Interviewer: The target is the thiamine biosynthesis protein ThiS from Helicobacter: MQIILNGKNQVFPDNITISQILTTLNIQERVVAIALNSNVVKKESWEKITIKEHDCLELLQFTSGG

The starting nanobody, numbered sequentially along its chain, is: QVQLQESGGGLVQAGDSLRLSCAASGRTFSSYSIGWFRQAPGKEREFVAASYLETLYADSVKGRFTISRNNAKNTVYLQMNSLKPEDTAVYYCVAMSYNTARAFRIPGLEYYWGQGTQVTVSS

The two are predicted to dock like this:
């Protein structure tokens, strides 16, 4: 299954959740906000939401200057 | 936190150019993605342009507006060329701490807003 992750095409297994993507990328402690198809998703929903073909996912981190 | 002060607005004729400036103060300027929104009378605020590691523009301003930044002076500029009456609006400088300019197109994130500068384009 192909999605746009942080502006780039990426391939993931079918039925993968947002939380599983964070675990796969080993970034769950760095991510401060997530948007799915331009809608902010609450943290309690990250383990419940599965991604679909052609979803646009933004994993937002604070800038390193802070 | 960051404080933003816009300048450079005014009254111009259609076809003219203006350059808006946004001076940022407070924490390290390079830590912020800086952008511009505008609000015409009776309309919602709309995204215009943003600059960080990448540059984004609204379709309505592509090829006419150019955003640039000078980190040494803590300033972001919006060069507005070929102005049209529909560009009339209050222009707001906006900052956020996220690591991409794409965040400016995501509603519901926390932004730091300037007070706005009026641009009026007469026909």
């Amino acid at each position: 299954m192909q999605i746009i992750l942080n502006g780039k095409n990426q391939v993931f297994p079918d039925n993968i959740t947002i939380s599983q993507i964070l675990t796969t990328l080993n970034i769950q402690e760095r991510v401060v906000a997530i948007a799915l198809n331009s809608n902010v998703v609450k943290k309690e929903s990250w383990e419940k939401i599965t991604i679909k073909e052609h979803d646009c996912l933004e994993l937002l981190q604070f800038t390193s200057g802070g | 936190q960051v404080q933003l002060q816009e300048s450079g607005g005014g009254l111009v004729q259609a076809g003219d150019s203006l350059r808006l400036s946004c001076a940022a103060s407070g924490r390290t300027f390079s830590s912020y993605s800086i952008g511009w929104f505008r609000q015409a009378p009776g309309k919602e605020r709309e995204f215009v342009a943003a600059s960080y590691l990448e540059t984004l523009y609204a379709d309505s301003v592509k090829g006419r507006f150019t955003i640039s930044r000078n980190n040494a002076k803590n300033t972001v500029y919006l060069q507005m060329n070929s102005l049209k009456p529909e560009d009339t609006a209050v222009y707001y400088c906006v900052a956020m701490s996220y690591n991409t300019a794409r965040a400016f197109r995501i509603p519901g994130l926390e932004y730091y807003w300037g007070q706005g500068t009026q641009v009026t384009v007469s026909s």

Designer: All structures and binding effects here are computed, not measured.

Interviewer: Is the S31N/Y98F/I106V variant going to bind the target worse?

Designer: Yes, it is predicted to bind worse. The binder gains an amide in CDR1, while CDR3 loses a hydroxyl and a methyl group. Neither version docks convincingly, so contacts cannot explain the drop. The starting design remains the reference, our best so far.

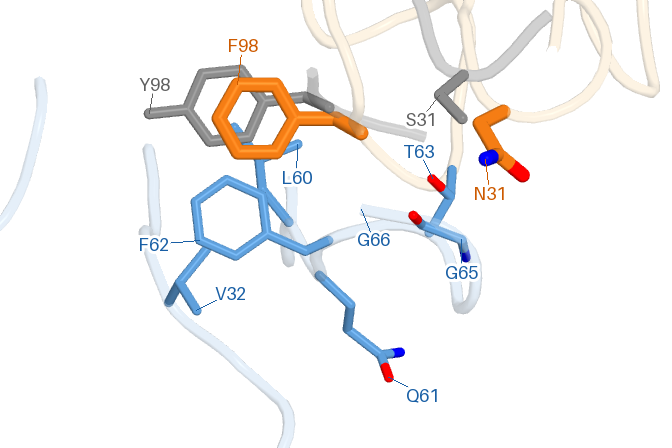
Y98F and S31N near target V32, L60, F62 and T63, with old side chains gray, new ones orange and target residues blue. Throughout, dashed lines are the polar contacts of just the one model drawn; the discussion ignores those that don't recur across predictions.

Interviewer: What would you expect from R27H/N99F?

Designer: Expect weaker binding. The binder trades a CDR1 arginine for histidine and a polar CDR3 residue for an aromatic one. Its placement stays uncertain, leaving no contacts to interpret, and the reference stands.

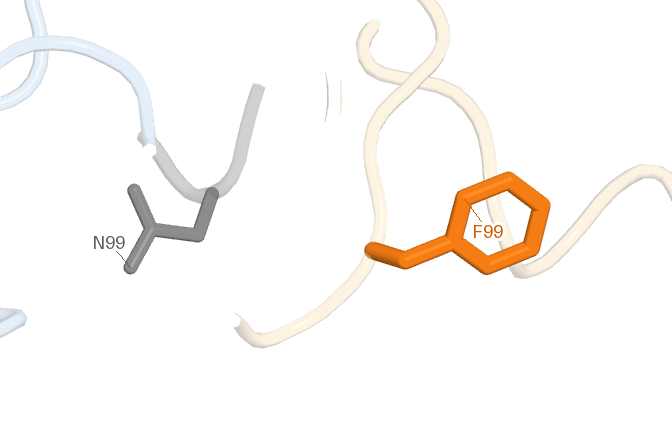
N99F, with the old binder laid onto the new pose and no target residue close enough to draw.

Interviewer: With N99D/P107K, would the binder hold on more firmly?

Designer: No, less firmly, according to the prediction. These mutations put opposite charges into CDR3 and remove its proline, but still no reliable binding geometry emerges. Neither is kept.

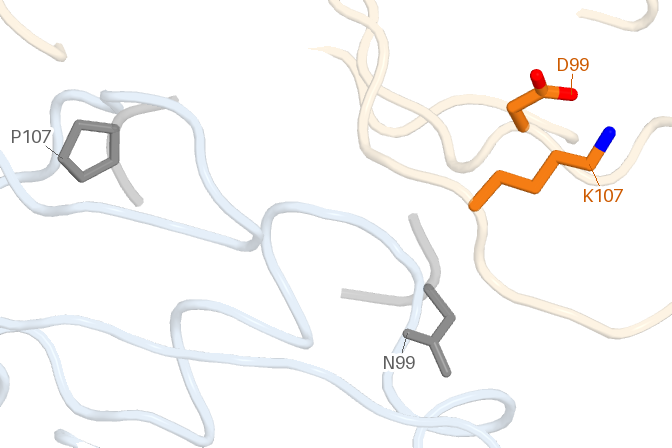
N99D and P107K, with the old binder laid onto the new pose and no target residue within drawing range.

Interviewer: Does R105K/P107I tighten or loosen the modelled complex?

Designer: It tightens it, and becomes the reference. The binder now has a defined position: its K105 grazes target S38, and its I107 forms backbone-to-backbone hydrogen bonds with target S38 and V40. Replacing proline frees a backbone NH, which may permit this pairing. That alone seems insufficient, since N99D/P107K also removes the proline, and neither mutation can take sole credit.

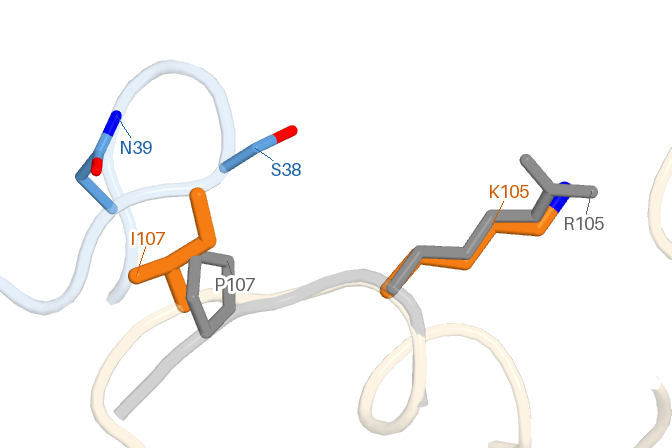
P107I and R105K beside target S38 and N39.

Interviewer: Should S31R/S33T/L109E be avoided?

Designer: Yes, predicted binding drops sharply. In the reference, the backbone of binder S31 hydrogen-bonds to target T63, binder S33 has no steady partner, and binder L109 rests against target V40 and L60. The variant has no dependable placement. A carboxylate against that hydrophobic pair is a plausible cause, though it is not isolated.

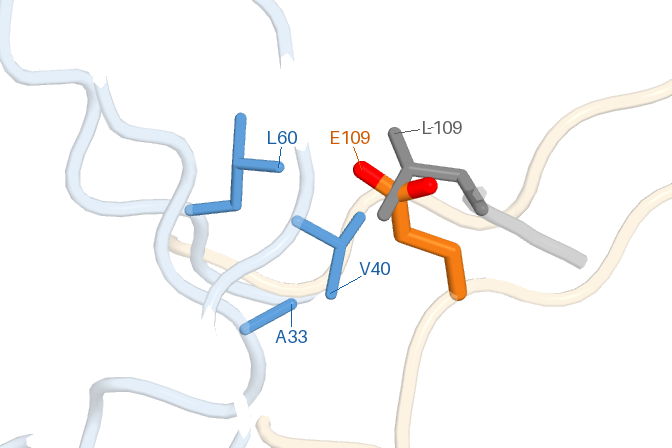
L109E laid onto the earlier pose, near target A33, V40 and L60.

Interviewer: How does binding shift, if at all, with S31Y/S33H/I107V?

Designer: It shifts far downward in the prediction, and the reference stays. CDR1 takes on rings in place of small serines, including the one bonded to target T63, and docking becomes uncertain. Valine could in principle keep the backbone bonds to target S38 and V40, so the old contacts do not identify a culprit.

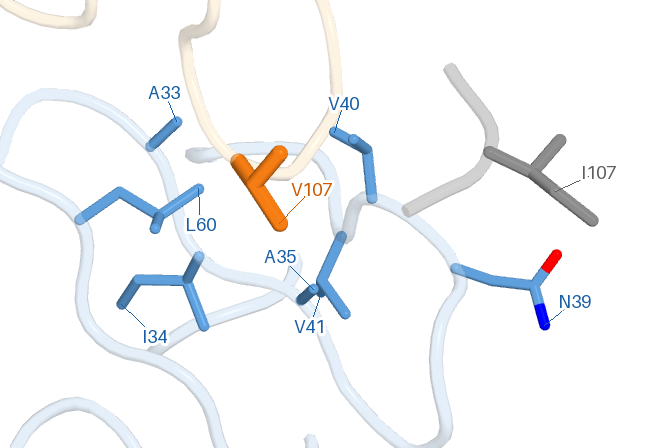
I107V laid onto the earlier pose, near target A35, N39, V40 and V41.

Interviewer: Is S33T/I106L going to bind worse?

Designer: No, it is predicted to bind about equally, so the reference is unchanged. Binder T33 picks up a faint contact with target T63. Binder L106 covers target A35, E58 and L60 as isoleucine does, and also reaches S38. This patch apparently accepts either similarly sized hydrophobe, and S33T now looks an unlikely cause of the loss with S31R/S33T/L109E.

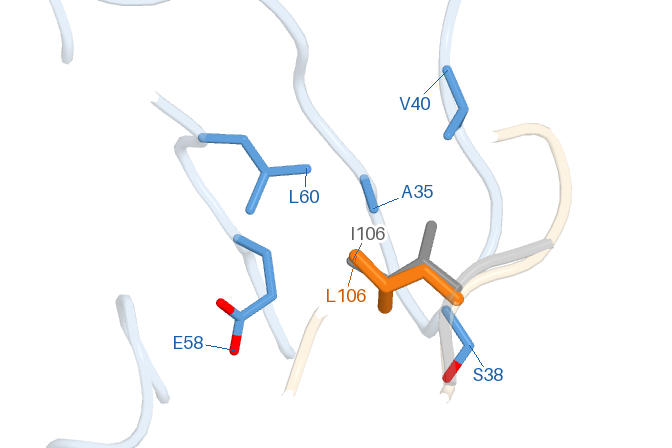
I106L among target A35, S38, V40, E58 and L60.

Interviewer: What would you expect if Y52Q/T100K/I107V were applied?

Designer: Expect much weaker binding. In the reference, binder Y52 in CDR2 leans on target T63, and binder T100 skims target E58 and L60. The variant cannot be placed reliably and is dropped, even though lysine might seem a match for that glutamate. I107V again accompanies a loss, but again in company.

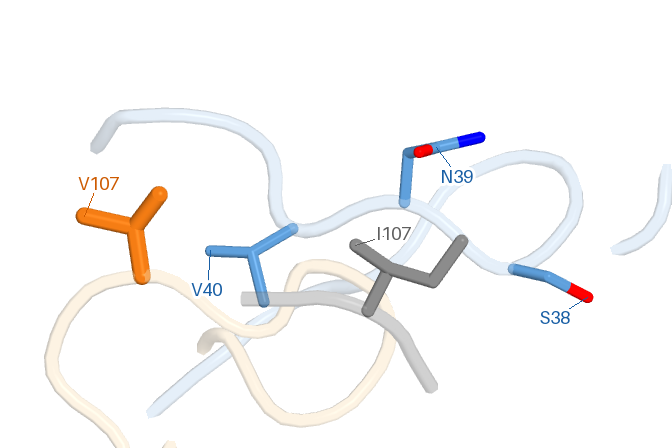
I107V laid onto the earlier pose, beside target S38, N39 and V40.

Interviewer: Would the binder hold on more firmly with S97H/K105Q/I107F?

Designer: No, far less firmly in the model, so the reference stands. Binder S97 sits against target F62 and pairs with the T63 backbone, while binder I107 pairs with target S38 and V40. No clear docking survives. Bulky rings may disturb these close backbone approaches, though removing the charge of binder K105, at the fringe of target S38, could also matter.

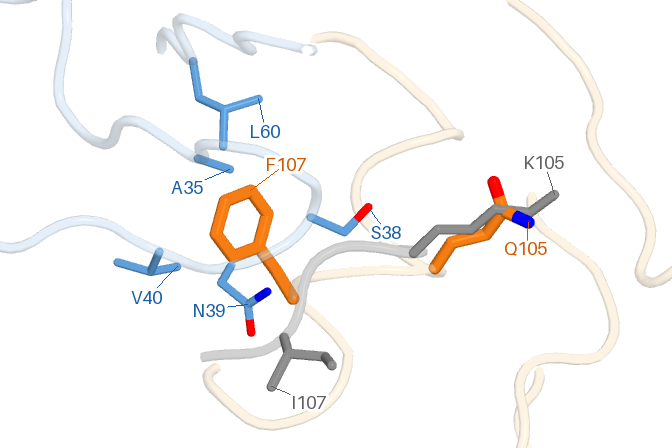
I107F and K105Q laid onto the earlier pose, near target S38, N39 and V40.

Interviewer: Does I34M/I107K/Y111K tighten or loosen the complex?

Designer: It tightens the modelled complex greatly, and all three mutations enter the reference. Binder K107 keeps the backbone bonds that isoleucine makes with target S38 and V40, so that pairing does not require a hydrophobic side chain. Binder positions 34 and 111 have no steady target contact before or after. The contacts do not explain this gain.

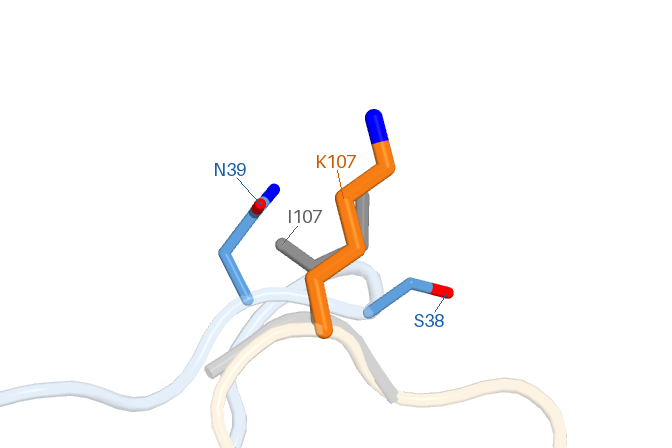
I107K beside target S38 and N39.

Interviewer: Should S31F/Y52A be avoided?

Designer: No, it boosts predicted binding and becomes the reference. Binder F31 retains its backbone bond to target T63 and now lies against G65, where the absence of a side chain may leave room for a ring. Binder A52 gives up the tyrosine's contact with target T63.

Nearby, binder S30 gains a hydrogen bond to the target G66 backbone. Binder N99 loses its side-chain bond to the target Q61 backbone but settles against T63. Either mutation, or both, could drive the improvement.

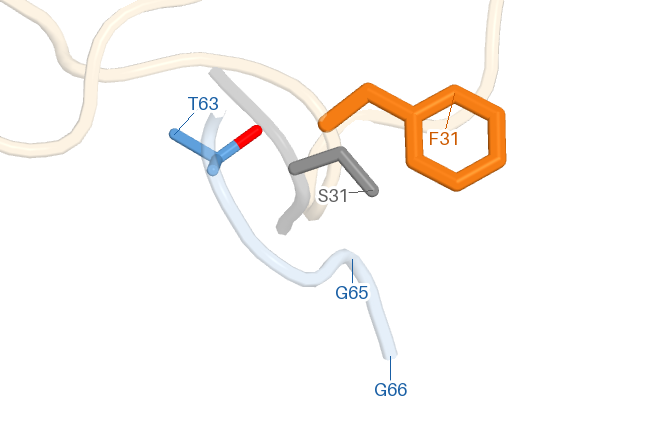
S31F near target T63, G65 and G66, with the old binder laid onto the new pose.

Interviewer: Can you tell me how binding shifts with S30M/F31W/T100V?

Designer: Predicted binding shifts steeply downward, so none is kept. Binder M30 touches target G65 but lacks serine's hydroxyl and loses the bond to G66. Binder W31 keeps phenylalanine's contacts, while binder V100 brushes target L60 but no longer E58.

Elsewhere, binder Y98 gains contact with target A33, but binder I106 leaves target S38 and binder K107 loses its backbone bond to target V40. The lost hydrogen bonds may outweigh the added packing.

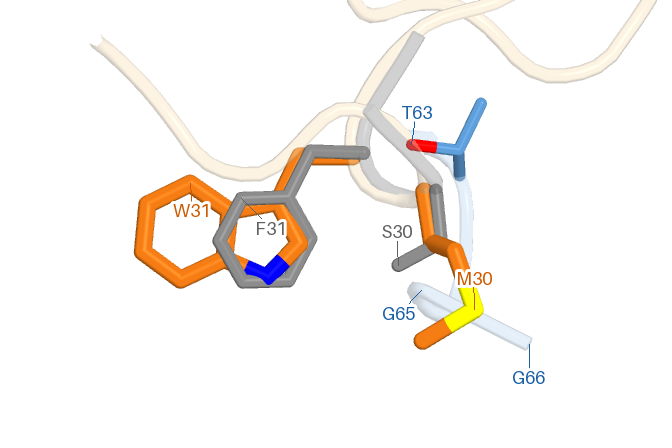
F31W and S30M near target T63, G65 and G66.

Interviewer: Is the N99D/A101P variant going to bind worse?

Designer: No, about equally in the prediction, and the reference stays. Like asparagine, binder D99 pairs with the target Q61 backbone and lies against Q61 and T63, suggesting that shape matters more than charge here. Binder position 101 has no lasting target contact as either alanine or proline.

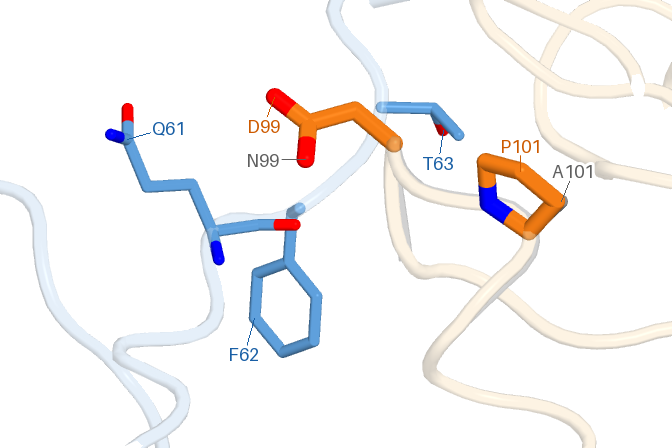
N99D and A101P with target Q61, F62 and T63.

Interviewer: What would you expect from I106S/G108S?

Designer: Expect far weaker binding, leaving the reference in place. Binder I106 nestles among target A35, S38, E58 and L60, and binder G108 just reaches target V40. The variant finds no convincing fit. Serine probably leaves the isoleucine's patch poorly filled, and replacing glycine may also restrict the loop.

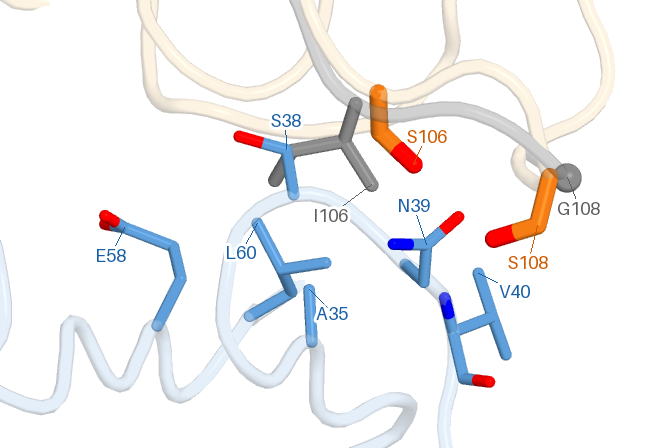
I106S and G108S laid onto the earlier pose, near target A35, S38, V40 and L60.

Interviewer: Given N99G/G108N, would the binder grip more firmly?

Designer: No, the predicted grip is much weaker, and neither is carried forward. Binder G99 keeps the backbone bond to target Q61 but has no side chain to lay against Q61 and T63. Binder N108 presses more closely on target V40, yet binder K107 loses its backbone bond to that residue and binder I106 loses touch with target S38. Added bulk at 108 may push the loop out of alignment, though the loss at 99 could matter as much.

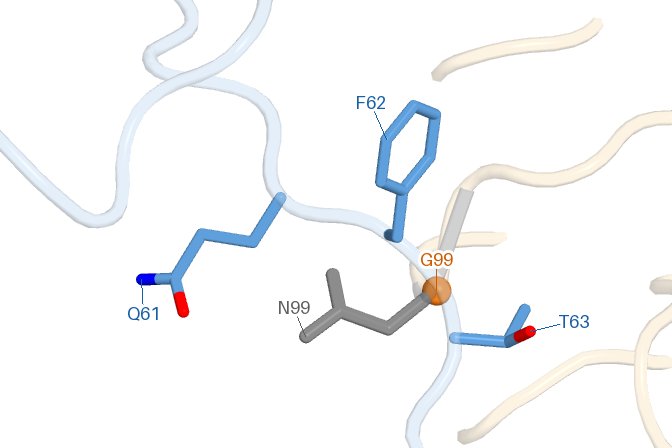
N99G beside target Q61, F62 and T63.

Interviewer: In the model, does I106K/L109I tighten or loosen the complex?

Designer: It loosens the modelled complex greatly, so the reference holds. Binder I106 and L109 both lean on target L60, within a hydrophobic patch that includes A35 and V40, and the variant has no trustworthy placement. Lysine's charge may suit this patch poorly despite target E58 nearby, and isoleucine's branching near the backbone may fit badly at 109.

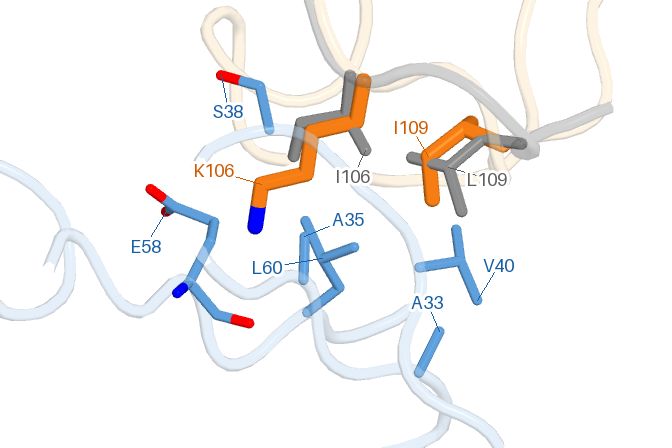
I106K and L109I laid onto the earlier pose, near target A35, V40, E58 and L60.

Interviewer: Should S33R/A103Y be avoided?

Designer: Yes, computed binding drops heavily. Binder S33 and A103 only brush target T63 and L60, respectively, and with arginine and tyrosine the docking becomes unreliable. There may be too little room for large side chains at one or both sites.

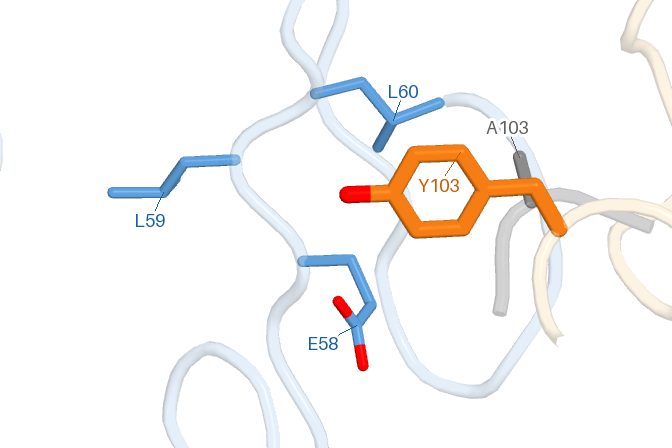
A103Y near target E58, L59 and L60.

Interviewer: Which design comes out best overall?

Designer: The one carrying S31F/I34M/Y52A/R105K/P107K/Y111K. It has a confidently modelled interface and is predicted to bind far better than the start: QVQLQESGGGLVQAGDSLRLSCAASGRTFSFYSMGWFRQAPGKEREFVAASALETLYADSVKGRFTISRNNAKNTVYLQMNSLKPEDTAVYYCVAMSYNTARAFKIKGLEKYWGQGTQVTVSS

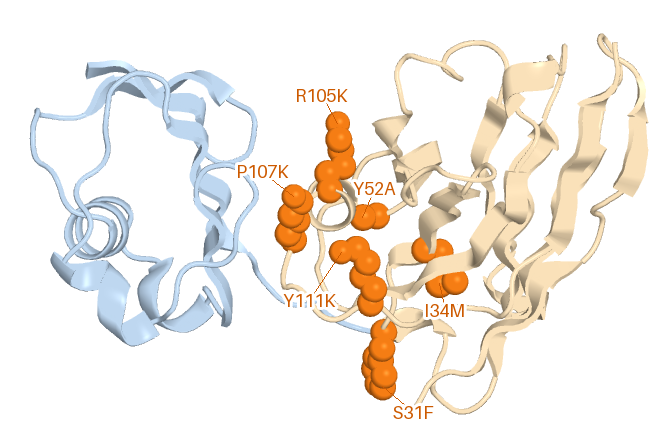
The final complex, with the target pale blue, the binder pale orange and side chains that differ from the start as orange spheres.

Interviewer: What does this target want from a binder?

Designer: The predictions favor a CDR3 that pairs with the target's backbone: binder S97 with target T63, N99 with target Q61, and K107 with target S38 and V40. Aspartate also serves at 99, and either lysine or isoleucine supports the pairing at 107.

They also favor hydrophobic cover around target L60. Binder Y98, I106 and L109 all touch it, with the tyrosine extending to target V32 and F62, the isoleucine to A35 and the leucine to V40. Leucine is tolerated at 106 too. Binder R102, never varied, forms a salt bridge with target E58 and a hydrogen bond to the target N6 backbone. In CDR1, the favored design offers serine at 30 to target G66 and an aromatic ring at 31 to target G65.

The predictions disfavor polar or charged residues at binder 106 and 109, bulk at 33, 97 and 103, and replacing G108. Since every trial combines mutations, each of these single-position preferences remains an inference.